The target is the protein component of ribonuclease P from Lewinellaceae, or possibly one domain of it.

Target sequence: MSQRFPTSERLKSRREIGRLFSPGTGSVAAYPVRLLYRWAESPRGDQACQITFVVPKRKFKRAVDRNLLKRRMREAYRLNRELLLPQGPGGQVPEVSAGARPPQLILLLMYTGKEALPYAVIERKVKKVLTQLGERLAAGG

Starting minibinder: DERRRIAVEYIDLANEFGNLISEENLKAFLKSGLAPYKEEAKEFFKKNASDYSPKAQAVLREVLQ

The two are predicted to dock like this:
């Protein structure tokens, strides 16, 4: 698995982002982050997951602060996304026949903290929500 | 406290993505997501509406009536 955050792992589809705002979207939280998740209607690329990162402008008026928090969340996700692996198509896409695509997980990670917290705190909680999601996927699958 | 935090998170998400999703879908999202936290959302919005975009304000006024 690449240590980089490839462009194909970025959630960019407006349609799939819009679907995260529909009933049935799941959520796990560990302050200062919340993770929304849903299965893609139309998987894109070869990654098991696509993710976008949100830092609310209401709480963080300066772009430099928002970009710092997004980088911290992205790095924490990039280093720990394997925590989803036992529950599904994480990491590798098996060859499929008959035009079937492996399922793809659509993720949104939101910073919910009151202030910019250190990387170590953010990483610990990103690991926690990824572990919790992995447990839910195993229990439901 | 937890309830207020969740309500605020829904409102912040709507504000951040309001230009990417239709007003109809935004209303549906907020109606469904804020239903358990409607009183907390009303209280917060009353005090903080000016922090949000005009589109988010309009949608929230309708949803929180």
């Amino acid at each position: 698995m690449s240590q980089r955050f490839p462009t194909s792992e970025r959630l960019k589809s407006r349609r799939e982002i819009g679907r995260l705002f529909s009933p049935g979207t799941g959520s796990v939280a560990a302050y200062p982050v919340r993770l929304l998740y849903r299965w893609a209607e139309s998987p894109r690329g070869d990654q098991a997951c696509q993710i976008t990162f949100v830092v609310p402008k209401r709480k963080f008026k300066r772009a430099v602060d928002r970009n710092l928090l997004k980088r911290r969340m992205r790095e924490a996700y990039r280093l720990n996304r394997e925590l989803l692996l036992p529950q599904g198509p994480g990491g590798q896409v098996p060859e499929v026949s008959a035009g079937a695509r492996p399922p793809q997980l659509i993720l949104l990670l939101m910073y919910t903290g009151k202030e910019a917290l250190p990387y170590a705190v953010i990483e610990r909680k990103v690991k926690k929500v990824l572990t919790q999601l992995g447990e839910r996927l195993a229990a439901g699958g | 406290d937890e309830r207020r935090r969740i309500a605020v998170e829904y409102i912040d998400l709507a504000n951040e993505f309001g230009n990417l999703i239709s007003e109809e879908n935004l209303k549906a999202f907020l109606k469904s997501g804020l239903a358990p936290y409607k009183e907390e959302a009303k209280e917060f919005f009353k005090k903080n509406a000016s922090d949000y975009s005009p589109k988010a304000q309009a949608v929230l006024r309708e949803v929180l009536q």

All structures and binding effects described here are inferred by computation, and none has been measured.

## Round 1: Asp12Pro and Phe29His

What happens when the binder takes Asp12Pro in its first helix and Phe29His in its second?

Result: The modelled interaction gets much weaker, and the calculation cannot place the binder reliably. Asp12 had formed a salt bridge with target Arg58 and rested against target Pro56, while Phe29 lay against target Phe21. Proline removes the charge and tends to break helices, and histidine is more polar than phenylalanine. Either could be responsible. The starting design remains the current lead.

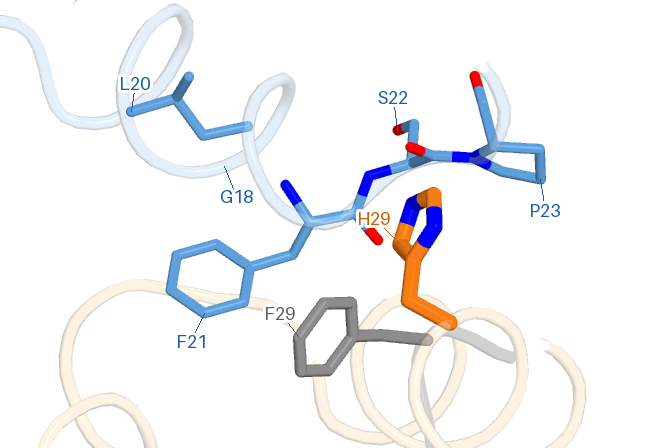
Phe29His, overlaid on the earlier pose near target Gly18 and Phe21, with the old side chain gray, the new one orange and target residues blue. Only one of the repeated predictions is pictured each time, with dashes for its possible hydrogen bonds; the description keeps to bonds found in a majority of the models.

## Round 2: Ile6Leu and Tyr52Phe

How does the binder respond to Ile6Leu in the first helix, together with Tyr52Phe in a loop?

Result: Predicted binding is essentially unchanged, and the current lead stays. Leucine only grazes target Arg34, as isoleucine did. Phe52 still lies against target Arg58 but lacks the hydroxyl that hydrogen bonded to it. That bond seems dispensable, although the replacements could be offsetting each other.

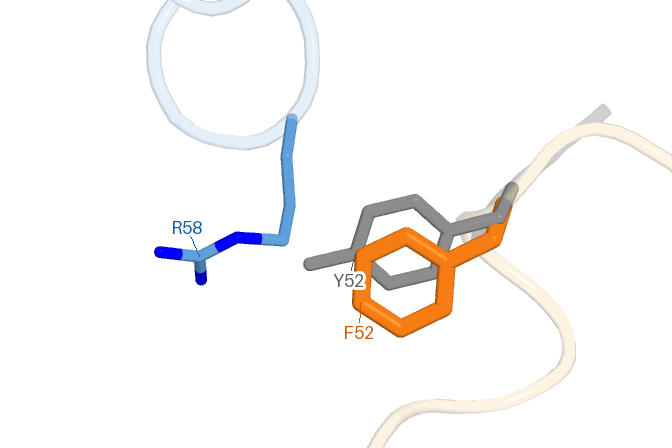
Tyr52Phe beside target Arg58.

## Round 3: Ser32Arg

What does Ser32Arg, a longer and positively charged side chain in the binder's second helix, do?

Result: It is predicted to boost binding. Serine only brushed target Pro23. Arginine lies along the target's Ser22 and Pro23 loop and hydrogen bonds to the backbone of target Phe21, while binder Leu20 gains contact with target Ile17. The likely advantage is reach, since arginine carries hydrogen bond donors at the end of a long chain. This design becomes the current lead.

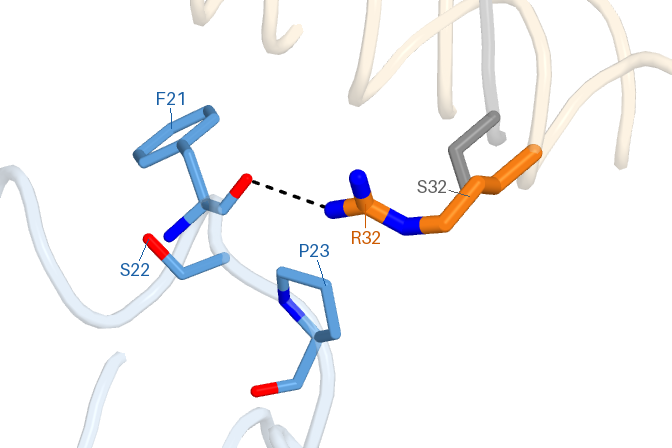
Ser32Arg with target Phe21, Ser22 and Pro23.

## Round 4: Phe29Leu

How does Phe29Leu, which trades an aromatic ring for a branched side chain, fare in the second helix?

Result: The calculation strongly disfavors it, so Phe29 stays. Leucine still meets target Phe21 and also touches target Gly18. Elsewhere, however, binder Ile21 loses target Phe21, binder Leu20 loses target Ile17, and binder Arg5 loses target Tyr31. The ring's size and flat shape may help seat the whole binder in a way that hydrophobicity alone cannot.

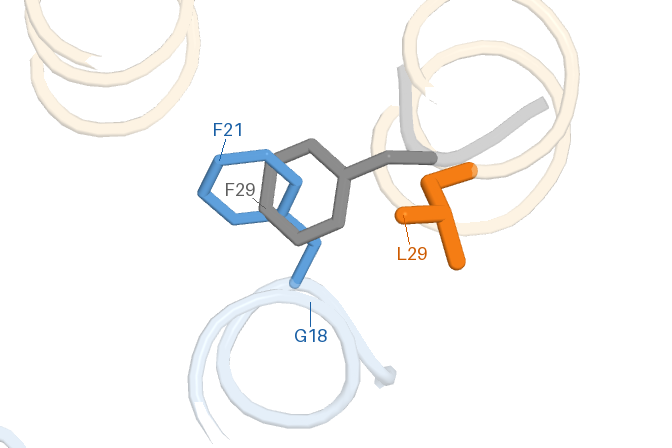
Phe29Leu near target Gly18 and Phe21, with the old binder overlaid on the new pose.

## Round 5: Ile21Ala and Arg32His

What follows from Ile21Ala, in the loop after the binder's first helix, combined with Arg32His?

Result: The pair ranks lower than the current lead and is dropped. Binder Ile21 had covered target Gly18 and Phe21, whereas alanine hardly reaches Phe21. Histidine keeps contact with target Pro23 but loses Ser22 and the hydrogen bond to the Phe21 backbone. Both shorter side chains retreat from the same patch, so the cost cannot be assigned to either.

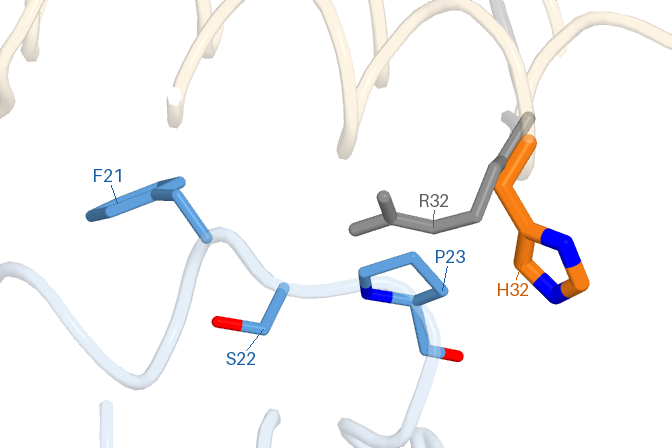
Arg32His beside target Phe21, Ser22 and Pro23.

## Round 6: Leu20Asp

Where does Leu20Asp, which puts a negative charge at the end of the binder's first helix, leave the design?

Result: This replacement is predicted to weaken binding and is not kept. Leucine lay against target Arg14 and Ile17. Aspartate makes a salt bridge with Arg14 but gives up the nonpolar contact with Ile17. Charged groups must shed water to pair up, so the bridge probably returns less than the leucine provided.

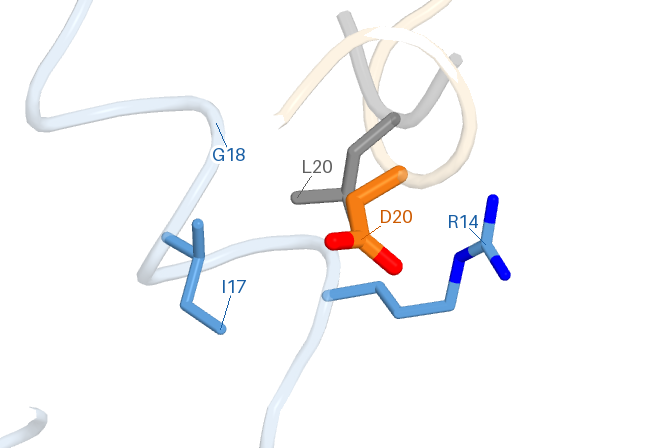
Leu20Asp with target Arg14, Ile17 and Gly18.

## Round 7: Glu16Ala

What is the effect of Glu16Ala in the binder's first helix?

Result: Predicted binding diminishes sharply, and no dependable bound arrangement emerges. Glutamate had run alongside target Val54 and Pro56 and hydrogen bonded to the backbone of target Lys57. Alanine suits a helix but has neither that reach nor a side chain able to accept the bond, which suggests that Glu16 anchors the binder. The current lead keeps it.

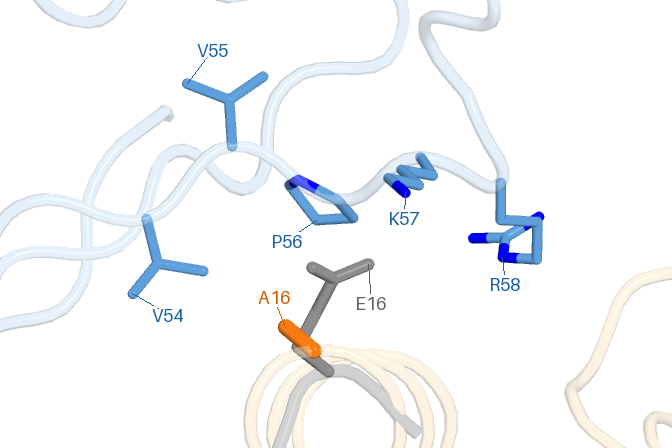
Glu16Ala beside the target stretch from Val54 to Arg58.

## Round 8: Phe17Ile

How does the neighboring binder position take Phe17Ile?

Result: The modelled interaction gets weaker, and Phe17 is retained. Its ring had spanned target Ile17, Phe21, Val54 and Leu108, a hydrophobic patch where a helix meets strands. The new isoleucine reaches only Phe21, and binder Leu20 loses contact with target Arg14. A smaller side chain, branched close to the backbone, apparently cannot fill this space.

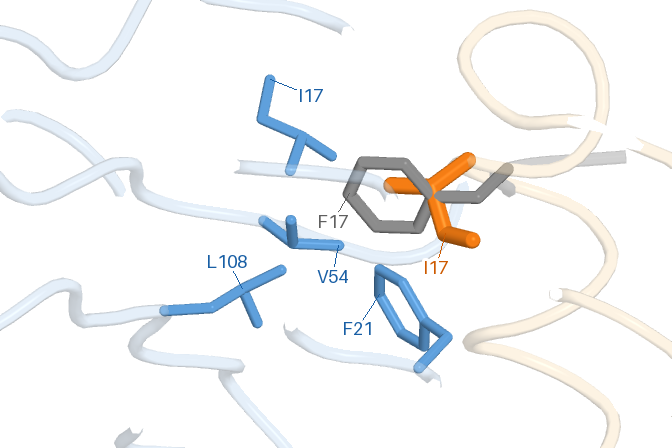
Binder Phe17Ile among target Ile17, Phe21, Val54 and Leu108.

## Round 9: Glu16Asp and Arg32Pro

What happens when the binder receives both Glu16Asp and Arg32Pro?

Result: The variant ranks far lower and is set aside. Aspartate preserves the hydrogen bond to the backbone of target Lys57 and touches Pro56 and Lys57, but no longer reaches target Val54. Proline makes no lasting contact with the target, giving up arginine's hold on Phe21, Ser22 and Pro23, and may distort the second helix. Binder Leu20 also loses target Ile17. The pairing leaves open whether aspartate alone would be tolerated.

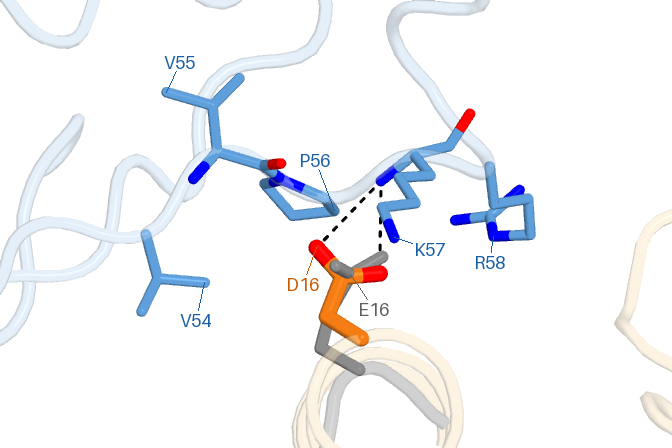
Glu16Asp alongside target residues Val54 to Arg58.

## Round 10: Arg5Ala and Glu16Arg

What comes of Arg5Ala with Glu16Arg, both in the binder's first helix?

Result: Together they are predicted to weaken binding greatly, and the binder's placement becomes uncertain. Arg5 had rested against target Tyr31, and alanine is much shorter. Arginine at position 16 cannot accept glutamate's backbone hydrogen bond, and it brings positive charge toward target Lys57 and Arg58. Repulsion is plausible, but Arg5Ala may share the blame. Neither is carried forward.

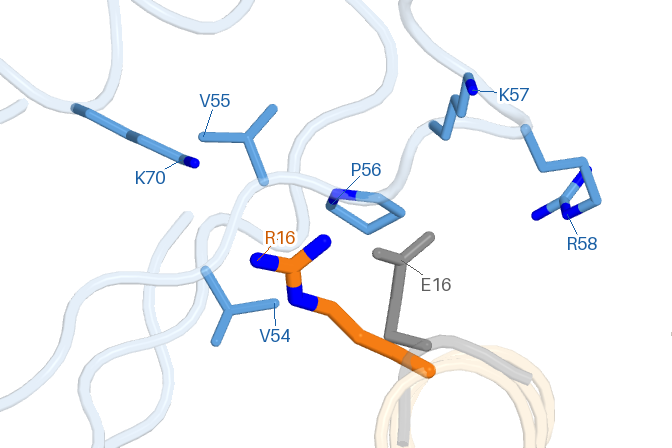
Glu16Arg near target Val54 to Arg58 and Lys70.

## Round 11: Tyr10Trp

How does Tyr10Trp, which enlarges an aromatic side chain in the binder's first helix, compare?

Result: The calculation favors it. Tyrosine had no persistent contact with the target, whereas tryptophan reaches Leu36 on a target strand. Binder Leu13 also touches Leu36, so the larger ring system probably extends an existing hydrophobic contact. The design carrying Trp10 and Arg32 is now the current lead.

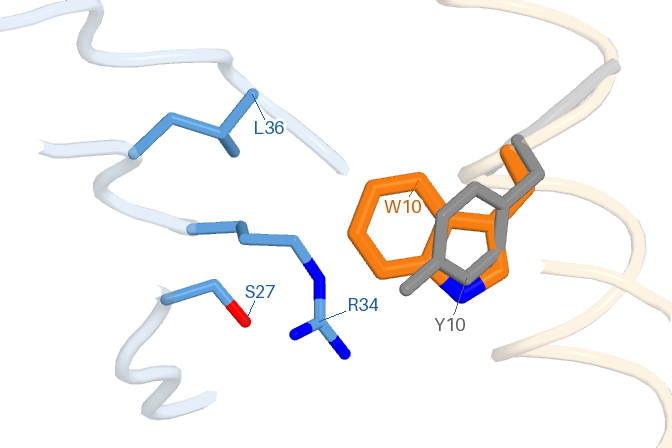
Tyr10Trp with target Ser27, Arg34 and Leu36.

## Round 12: Leu13Glu

What does Leu13Glu do, one turn farther along the same helix?

Result: The modelled interaction becomes far weaker, with no trustworthy position for the binder. Leucine sat among target Phe21, Leu36, Leu108 and Met110, all nonpolar. Glutamate would have to bury its charge there with no partner among them, a likely reason for the loss. Leu13 stays.

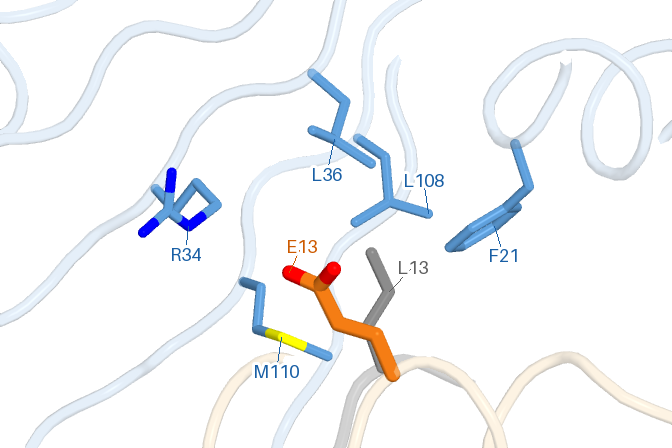
Leu13Glu amid target Phe21, Arg34, Leu36, Leu108 and Met110.

## Round 13: Ile21Val

What difference does Ile21Val, which removes one carbon from a binder loop residue, make?

Result: It ranks about level with the current lead, which keeps Ile21. Valine loses target Gly18 but holds on to target Phe21, and binder Trp10 picks up contact with target Arg34. The Gly18 contact therefore seems expendable. Unlike the alanine of round 5, valine is still large enough to sit against the Phe21 ring.

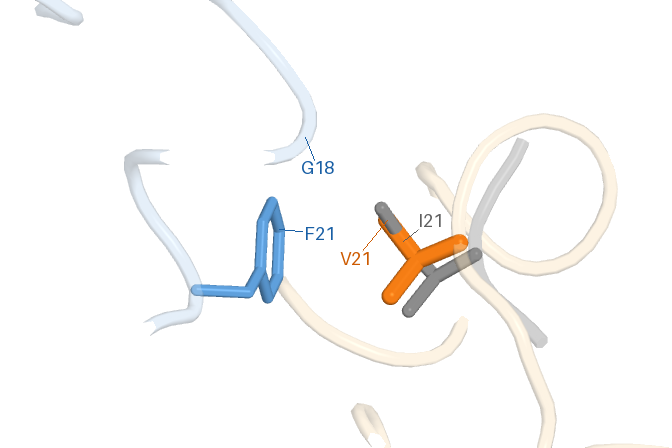
Binder Ile21Val next to target Gly18 and Phe21.

## Round 14: Phe29Met

How does the binder's second helix respond to Phe29Met, a flexible nonpolar replacement?

Result: A large drop in binding is predicted, and the current lead is unchanged. Like leucine in round 4, methionine touches target Gly18 and Phe21 while contacts elsewhere disappear. Here binder Trp10 loses target Leu36, and binder Arg32 loses its hydrogen bond to the target Phe21 backbone. Both rounds suggest that the rigid phenyl ring helps keep other side chains aligned with the target.

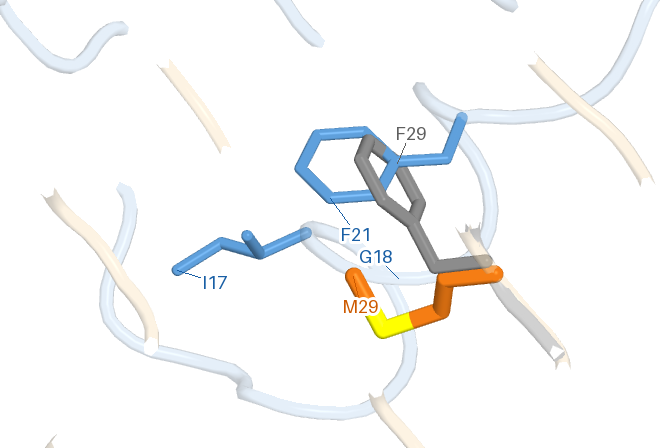
Phe29Met by target Ile17, Gly18 and Phe21, with the old binder superimposed on the new pose.

## Round 15: Arg5Ile

What is the consequence of Arg5Ile, near the start of the binder's first helix?

Result: It is heavily disfavored by the calculation, and Arg5 stays. In the current lead arginine only skims target Tyr31, and isoleucine only skims target Arg34, but the binder as a whole shifts. Binder Glu9, Trp10 and Leu13 gain contacts with target Arg34, Phe21 and Val54, respectively. Meanwhile binder Leu20 loses target Arg14, binder Ile21 loses target Phe21, and binder Arg32 loses its backbone hydrogen bond. The light contact at position 5 does not explain so large an effect.

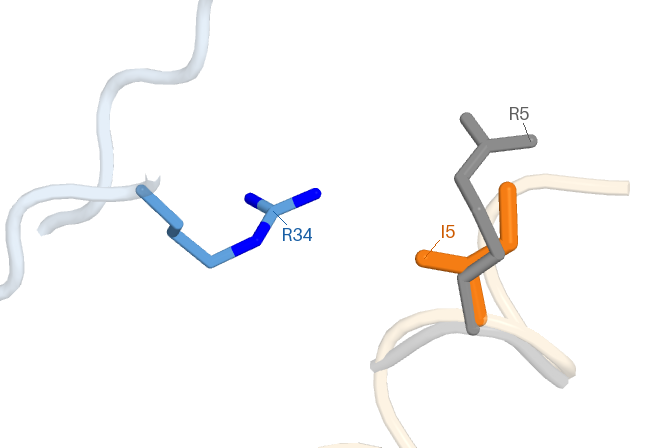
Arg5Ile near target Arg34, with the old binder overlaid on the new pose.

## Round 16: Glu16Phe

How does the binder fare with Glu16Phe, an aromatic ring in place of an acid?

Result: It ranks far below the current lead and is discarded, with no convincing model of the complex. Phenylalanine could in principle lie against target Val54 and Pro56, but it cannot reproduce the hydrogen bond to the target Lys57 backbone. Since both a small and a large nonpolar side chain are disfavored here, the site seems to call for glutamate's polar tip and perhaps its length.

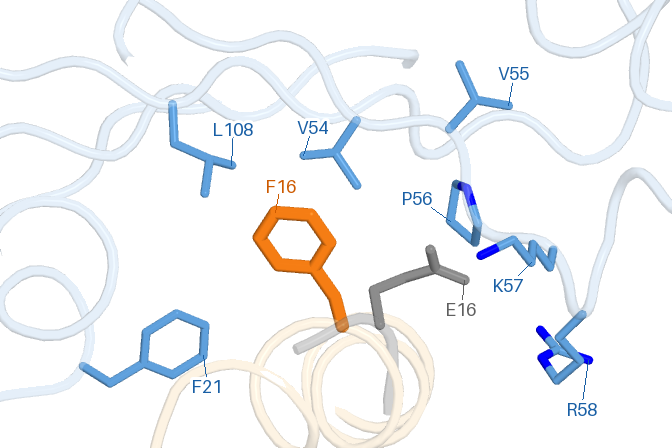
Glu16Phe, overlaid on the earlier pose, with target Phe21, Val54 to Arg58 and Leu108.

## Round 17: Ile6Glu and Glu9Ser

What happens when Ile6Glu and Glu9Ser move a negative charge one turn along the binder's first helix?

Result: The pair is predicted to strengthen binding and becomes the current lead. Where isoleucine only brushed target Arg34, Glu6 forms the salt bridge that Glu9 used to make. Ser9 hydrogen bonds to Arg34 and keeps contact with target Thr112, though it loses Met110. Binder Trp10 gains contact with target Ser27 and Arg34. Farther away, binder Asp51 gains a salt bridge with target Arg58, while binder Asp12 lies less closely against that arginine. A fuller set of partners around Arg34 may explain the gain, but neither replacement can be credited alone.

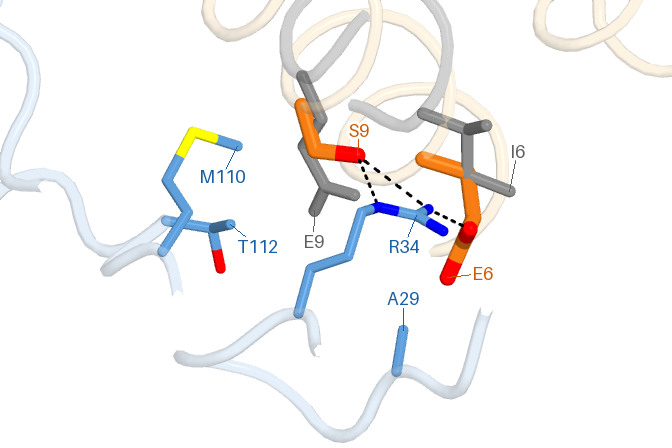
Ile6Glu and Glu9Ser with target Ala29, Arg34, Met110 and Thr112.

## The final design

The best design overall carries Ile6Glu, Glu9Ser, Tyr10Trp and Ser32Arg. It ranks far higher than the starting design, and its interface is modelled with confidence.

Final sequence: DERRREAVSWIDLANEFGNLISEENLKAFLKRGLAPYKEEAKEFFKKNASDYSPKAQAVLREVLQ

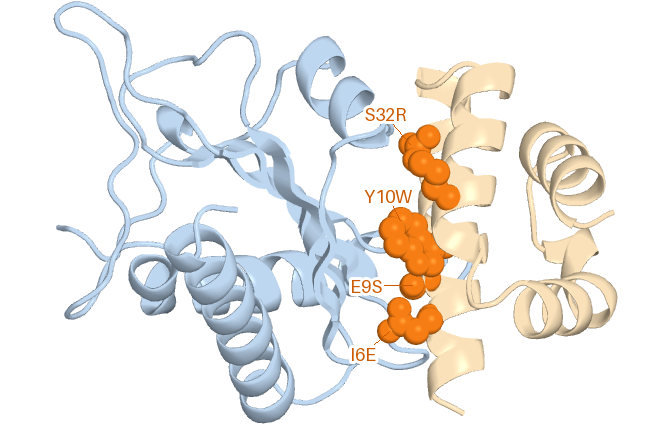
The whole final complex, with the target pale blue, the binder pale orange and the side chains that differ from the start as orange spheres.

## What this target wants

The predictions favor a hydrophobic center on the binder's first helix. Leu13 and Phe17 cover the target patch formed by Ile17, Phe21, Leu36, Val54, Leu108 and Met110, Trp10 extends that cover over Leu36, and Leu20 meets target Arg14 and Ile17. Against target Phe21, the calculation prefers phenylalanine at binder position 29 and accepts isoleucine or valine at position 21.

Around this center, it favors polar side chains with the right reach: Glu16 for the target Lys57 backbone, Arg32 for the target Phe21 backbone, and Glu6 with Ser9 for target Arg34. Binder Asp12, Asp51 and Tyr52 gather around target Arg58, although none is tested alone and the tyrosine hydroxyl appears optional. Arg5 is also preferred, for reasons its contacts leave unclear.

The predictions argue against acids at binder positions 13 and 20, even when a salt bridge forms, against aliphatic substitutes for Phe17 or Phe29, and against nonpolar replacements for Glu16. Prolines within the helices also look risky, though they appear only alongside other replacements.